Designing an antibody Fv against a FeoA-like domain

The target is a ferrous iron transporter FeoA-like domain-containing protein from Acetoanaerobium, and the sequence used here may be just one domain of it. The site is made mostly of strands and their neighbouring loops.

Target sequence: MPLSMVSSNQEVTISDVIASAELKQKLMNMGFTKGCKLYVLQGLTKGSIMVKVRDSKVVLNASTAHKIQCS

Starting Fv: VH: QVQLVQSGAEVKKPGSSVKVSCKASGYTFTKFPINWVRQAPGQGLEWMGRIIISLDSTDYNGKFKGRVTITADKSTSTAYMELSSLRSEDTAVYYCARDDDNGNVAGYWGQGTLVTVSS VL: DIVMTQTPLSLPVTPGEPASISCRSSKSVVDTNGIYNFYWYLQKPGQSPQLLIYQASNRASGVPDRFSGSGSGTDFTLKISRVEAEDVGVYYCAQLYLGTLTFGGGTKVEIK

Computed backbone of the complex, before any changes:
């Protein structure tokens, strides 16, 4: 399930990042790697989603969030 | 069954610290966040913060200006809330609460811990 | 900061009569799945709070069907179709927004 479809107050695990090599590297540098846990603070609202990765709050646009597959 | 059992009542002096414990049982401790909520006598509920145990990540109510520290000990399935620089207005019942299985906040509550701050 | 305003502050009721509690939030938050992170809790005398309603309108496990939640946007209502003596206590609304939980000031329901 893409991260863009995950509701608020849910924990998920990244199963894949399906993006260009450049974007994939940027996401990996921010902690979005296969097997990493995320916590959705605010589900997709007005084109943005807010998550916790490690101890950092990260805002992603809908397009980017859609490229992160979760289980 | 899910249980949250808190430490006993405490009487503290102004300027000191208190550390309240919340022992969890009946579930996998790391799967669900623990929230801390307090209630001053005759007053409403006030959220203090929470710990997302699986991420070892905390969120705090900024009202407390860094006086609150929330931690968890995975080996004992126990969450802790420490409040420093105590004042008389910190006299309250302190609750821990676990999100429910569906991610609804504070679905299970501990019995509460009375902390009295008196000079 | 979110401000949650409950009305009334005190609600004396006659057993068997309906009761209604309003809560207004300074901000409306619904995700693209149509889910409000809005809750109702009851604190009976001498007890810890208990979850009554989640996601604005869903009853928590074990909550009688005389309790119903409704609302959208910034305006939410808890109704008790026929108040029973065991329903006395303080009712709190709450909203989760960007990881922060905010409670309303409470509504004390008591038998008159």

All structures and binding outcomes described here come from computation, not from measurement. Binder residues carry the prefix H: for the heavy chain or L: for the light chain, and target residues have no prefix. Numbering runs sequentially along each chain. Each variant is built on and compared with the incumbent, the best design so far, which at first is the starting Fv.

Variant 1. H:L55, in CDR-H2, rests against the target's K52. What happens when H:L55G removes its side chain? Prediction: the variant is expected to be a much weaker binder, and the incumbent stays. No reliable bound structure emerges. Leucine can cover the hydrocarbon stem of a lysine, so glycine probably gives up that cover, and it may also loosen the loop.

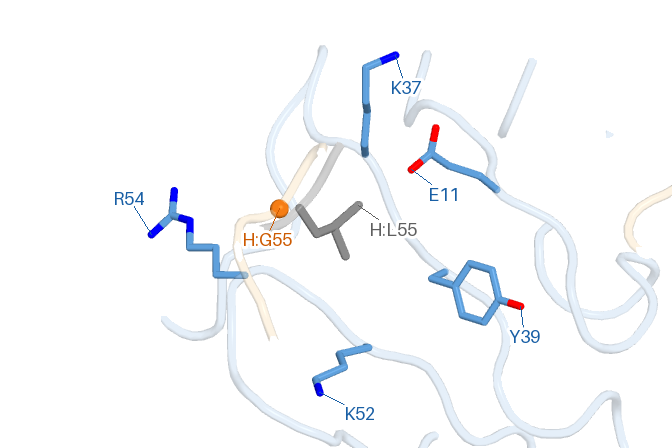
H:L55G near target E11, K37, Y39, K52 and R54, with the old side chain in gray, the new one in orange and target residues in blue. The close-ups each come from a single predicted structure, whose polar contacts are dashed; the text goes by what most predictions agree on, which may be fewer bonds.

Variant 2. In CDR-H2, H:S57 lies against K52 and D55 and hydrogen bonds to them, while H:D59 forms salt bridges with K52 and K57. In CDR-L1, L:I35 grazes S7. How do H:S57T, H:D59R and L:I35T fare together? Prediction: a large loss, so none is kept. The model cannot place the Fv with confidence. Putting a positive arginine beside the lysines is a plausible cause, though the substitutions cannot be judged separately.

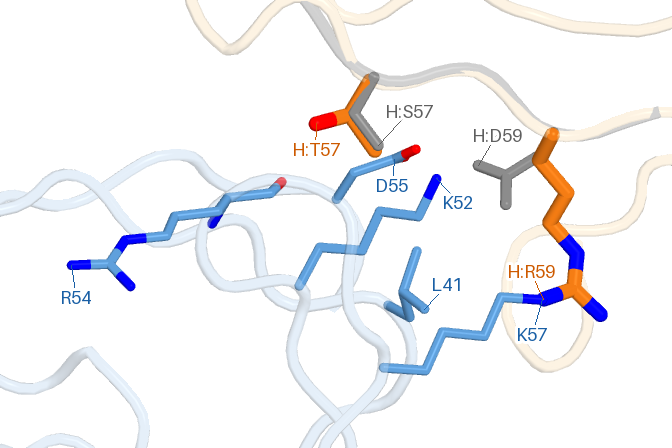
H:S57T and H:D59R, laid onto the incumbent's pose, with target L41, K52, R54, D55 and K57.

Variant 3. H:G103, in CDR-H3, hydrogen bonds to N9 through its backbone. What does adding a polar side chain with H:G103N do? Prediction: the modelled interaction gets stronger, and this variant becomes the incumbent. The asparagine keeps the same backbone bond, so the contacts do not explain the gain. One possibility is that a residue less flexible than glycine steadies the loop.

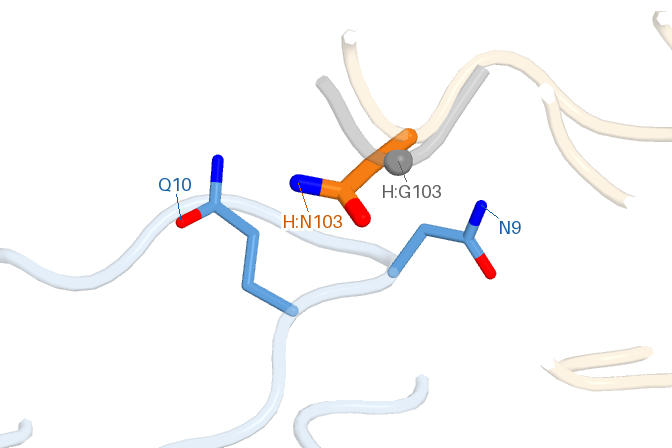
H:G103N beside target N9 and Q10.

Variant 4. L:Y97, in CDR-L3, only brushes Q42. Does it matter if L:Y97N trades the ring for a small amide? Prediction: binding is essentially unchanged, and the incumbent keeps its tyrosine. The asparagine finds no lasting partner, but contacts shift elsewhere. H:R50 gains a hydrogen bond to Y39, and H:N104 settles against N9 and bonds to its backbone. Meanwhile the H:D59 bridge to K57, the H:N103 bond to N9 and the packing of L:T32 on L44 disappear. These changes may roughly cancel.

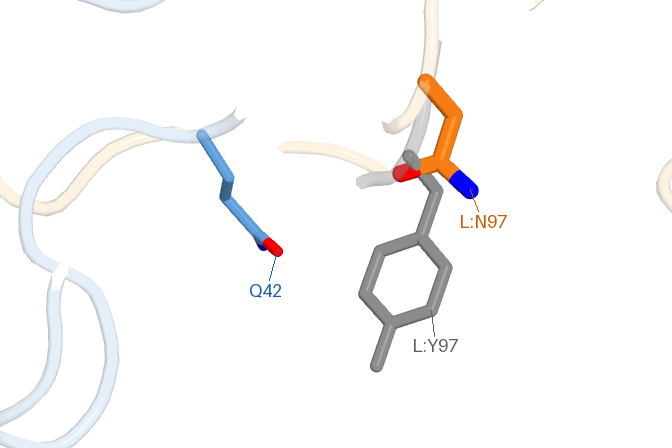
L:Y97N next to target Q42.

Variant 5. H:D59 leans on K52 and pairs with the charges of K52 and K57, the H:N103 backbone bonds to N9, and L:D31 in CDR-L1 sits against G43. What follows from combining H:D59F, H:N103H and L:D31I? Prediction: the modelled interaction gets far weaker, and the set is discarded. No dependable pose is found. Phenylalanine cannot form salt bridges, which may account for some of the loss, but the histidine or isoleucine could also contribute.

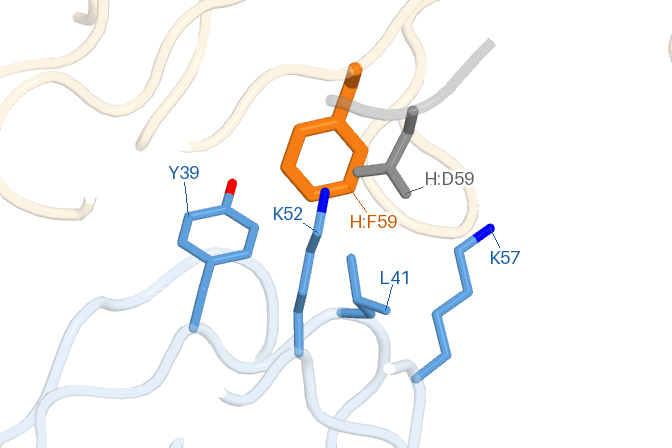
H:D59F with target Y39, L41, K52 and K57.

Variant 6. H:I52 in CDR-H2 packs against Y39, H:D99 in CDR-H3 hydrogen bonds to N9, and L:V30 in CDR-L1 lightly touches T45. Where do H:I52Y, H:D99Q and L:V30T leave the design? Prediction: it is expected to be a far weaker binder, and the incumbent stands. Its placement on the target becomes uncertain. A tyrosine might crowd Y39, and a longer, neutral glutamine might miss N9, but neither is tested alone.

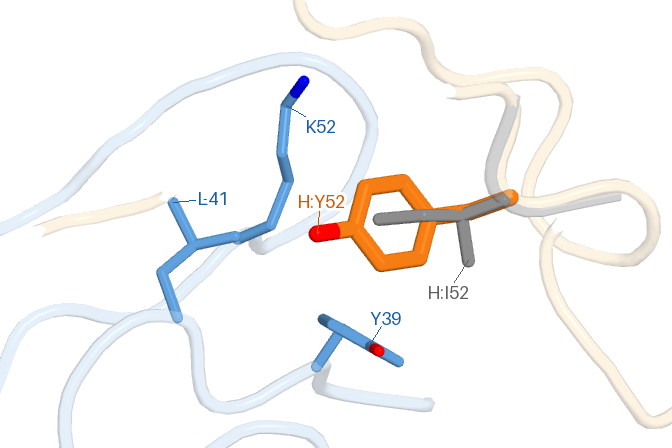
H:I52Y, laid onto the incumbent's pose, with target Y39, L41 and K52.

Variant 7. H:L55 still lies against K52. How does the interface respond to the aromatic ring of H:L55Y? Prediction: a large loss, with no trustworthy pose, so leucine stays. Since both glycine and tyrosine fare poorly as single substitutions, the position seems to need a particular size and shape, which a medium aliphatic side chain supplies.

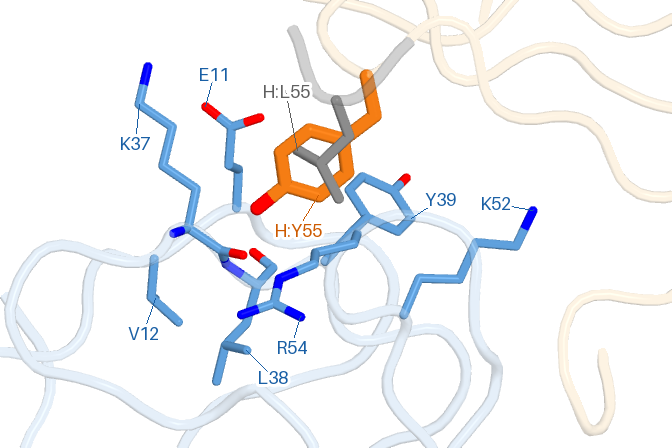
H:L55Y among target E11, V12, K37, L38, Y39, K52 and R54.

Variant 8. H:D59 pairs with K52 and K57, H:N104 in CDR-H3 skims N9, and L:L96 in CDR-L3 packs against N9. What is the effect of H:D59Q, H:N104D and L:L96I, each fairly close to the original in shape or size? Prediction: the modelled interaction weakens sharply, and nothing is carried forward. The complex has no convincing arrangement. The variant removes a charge facing the lysines, adds one near N9 and moves a side-chain branch beside N9. Any of these could be responsible.

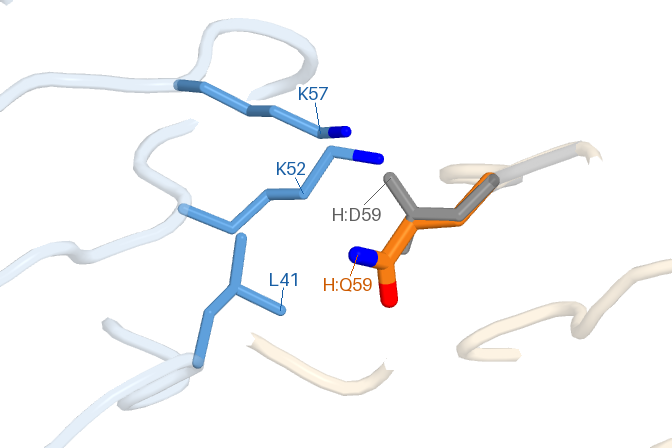
H:D59Q, laid onto the incumbent's pose, with target L41, K52 and K57.

Variant 9. H:L55 contacts K52, H:D59 bridges to K52 and K57, and H:D99 bonds to N9. What happens when H:L55G joins H:D59E and H:D99E, which lengthen the acids while keeping their charge? Prediction: the variant is expected to be a much weaker binder and is set aside. It lacks a reliable pose. H:L55G alone has that effect in variant 1, so this result says little about whether either glutamate is tolerated.

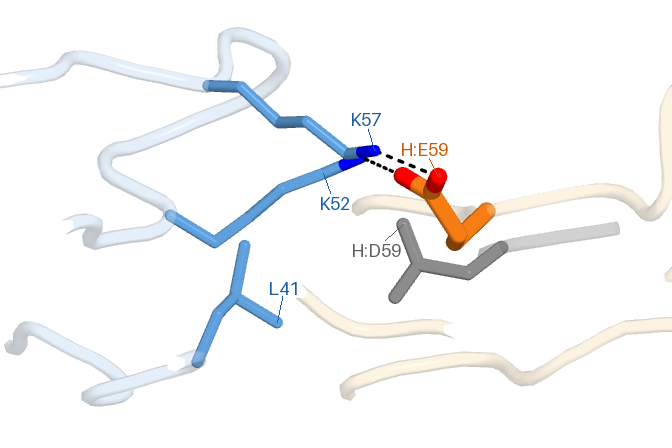
H:D59E facing target L41, K52 and K57.

Variant 10. H:P33, in CDR-H1, packs against the ring of Y39. How does another nonpolar residue perform there, with H:P33L? Prediction: a loss, though milder than the earlier ones, and proline remains. Leucine still packs on Y39, but the backbone bond from H:N103 to N9 is gone. The larger side chain, or the removal of proline's rigidity, may shift how the neighbouring CDR-H3 meets the target.

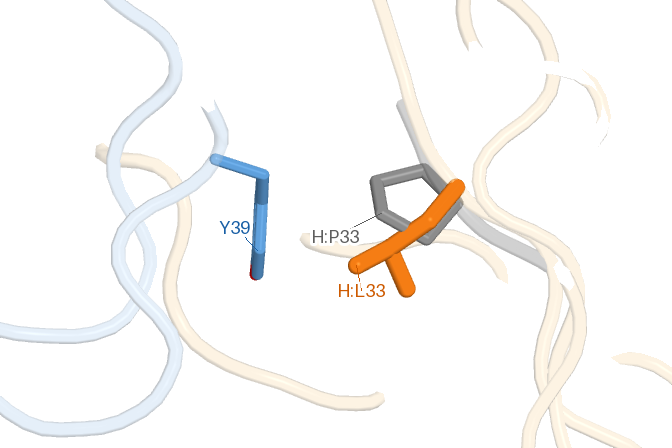
H:P33L against target Y39.

Variant 11. L:T32, in CDR-L1, rests on L44 and shares a backbone-to-backbone hydrogen bond with it. H:F32 in CDR-H1 and L:A56 in CDR-L2 make no lasting contact with the target. What comes of H:F32Y, L:T32S and L:A56V together? Prediction: a gain, and all three pass into the new incumbent. The serine keeps threonine's contacts and adds a hydrogen bond to the L44 backbone, while L:Y97 now packs on Q42. H:Y32 and L:V56 still have no steady target partner. A closer light-chain fit may be the reason, but no single substitution can be credited.

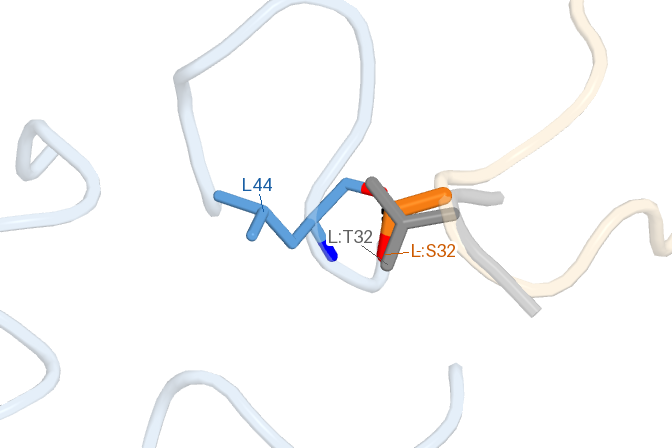
L:T32S beside target L44.

Variant 12. H:V105, in CDR-H3, is only in glancing contact with N9. What does H:V105P do by restricting the backbone here? Prediction: the modelled interaction gets stronger, and the variant takes over as incumbent. Proline touches N9 just as lightly, and L:S32 loses its added bond to L44, so the contacts offer no explanation. Proline may help hold CDR-H3 in a shape that suits the site.

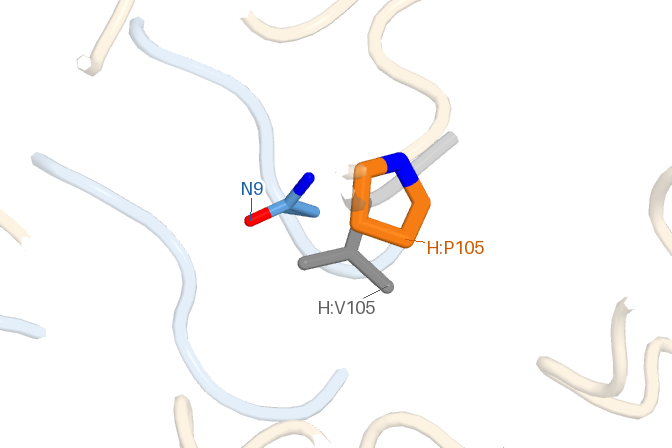
H:V105P near target N9.

Variant 13. In this incumbent, H:L55 makes only light contact with E11, K37, Y39 and K52. The backbone of H:T58, in CDR-H2, bonds to K52, and H:N103 packs on Q10 as well as bonding to N9. How do H:L55E, H:T58D and H:N103L affect binding? Prediction: a large loss, leaving the incumbent in place. The model settles on no clear pose. Added acids might seem to suit nearby lysines, but E11 and D55 are also close and could repel them. Losing the leucine's shape or the asparagine's polarity could matter as well.

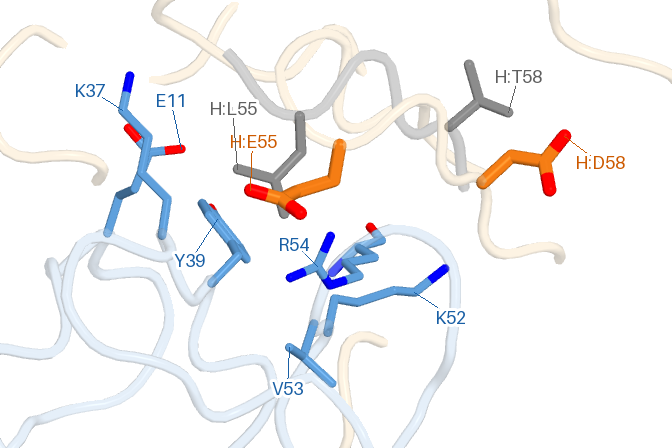
H:L55E and H:T58D with target E11, K37, Y39, K52, V53 and R54.

Variant 14. H:R50, at the start of CDR-H2, hydrogen bonds to N9. What changes when H:R50I puts a shorter, nonpolar residue there? Prediction: the variant is expected to be a far weaker binder, so arginine is retained. Isoleucine makes no steady contact with the target, and although L:S32 regains its extra bond to L44, that does not compensate. Arginine's reach and its ability to donate hydrogen bonds are probably what serve N9.

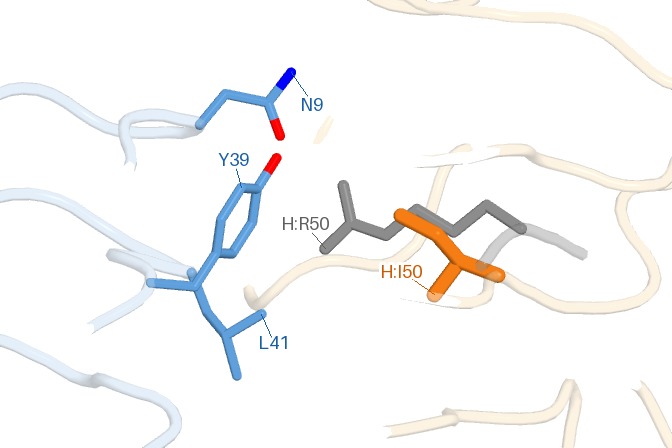
H:R50I with target N9, Y39 and L41.

Variant 15. H:D59 holds its salt bridges with K52 and K57. How does a broad aromatic side chain compare, with H:D59W as the only substitution? Prediction: the modelled interaction gets much weaker, and aspartate stays. Tryptophan packs against both lysines, but the salt bridges are gone, as is the bond from H:R50 to N9. Packing appears to be a poor replacement for charge pairing here, and the bulky ring may also disturb the nearby arginine.

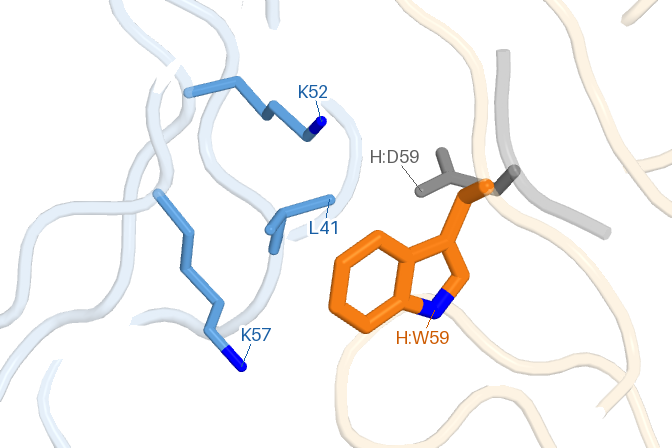
H:D59W against target L41, K52 and K57.

The best design overall is variant 12, which carries H:F32Y, H:G103N, H:V105P, L:T32S and L:A56V. It is expected to be a much stronger binder than the starting Fv, and its interface is modelled with confidence.

Final Fv: VH: QVQLVQSGAEVKKPGSSVKVSCKASGYTFTKYPINWVRQAPGQGLEWMGRIIISLDSTDYNGKFKGRVTITADKSTSTAYMELSSLRSEDTAVYYCARDDDNNNPAGYWGQGTLVTVSS VL: DIVMTQTPLSLPVTPGEPASISCRSSKSVVDSNGIYNFYWYLQKPGQSPQLLIYQVSNRASGVPDRFSGSGSGTDFTLKISRVEAEDVGVYYCAQLYLGTLTFGGGTKVEIK

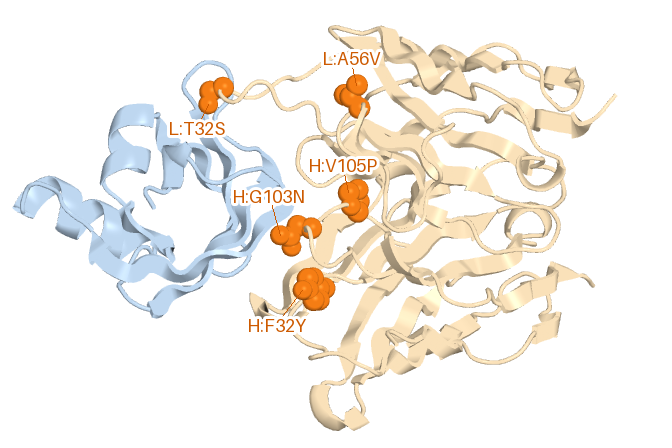
The whole final complex, with the target in pale blue, the binder in pale orange and the side chains that differ from the start as orange spheres.

Against this target, the predictions favor a polar grip on K52, K57 and N9. CDR-H2 meets the lysines with an aspartate at H:59, supported by H:S57 bonding to K52 and D55 and the H:T58 backbone bonding to K52, while H:S54 bonds to E11. N9 takes hydrogen bonds from H:R50, H:D99 and the backbone of H:N103, with L:L96 packed alongside. In CDR-H3, asparagine at H:103 and proline at H:105 are each favored, perhaps because they steady the loop.

Around these contacts, the predictions favor nonpolar side chains of modest size: proline at H:33 and isoleucine at H:52 against Y39, and leucine at H:55 near K52. The light chain completes the interface with L:S32 on L44, L:N37 bonded to S8, and L:L98 on Q42 and M50. L:Y97 also meets Q42, though it proves replaceable by asparagine in an earlier incumbent.

The clearest things to avoid are glycine or tyrosine at H:55, isoleucine at H:50, tryptophan at H:59 and, less severely, leucine at H:33, since each brings a predicted loss on its own. The other disfavored substitutions appear only in combinations, so their individual effects remain open.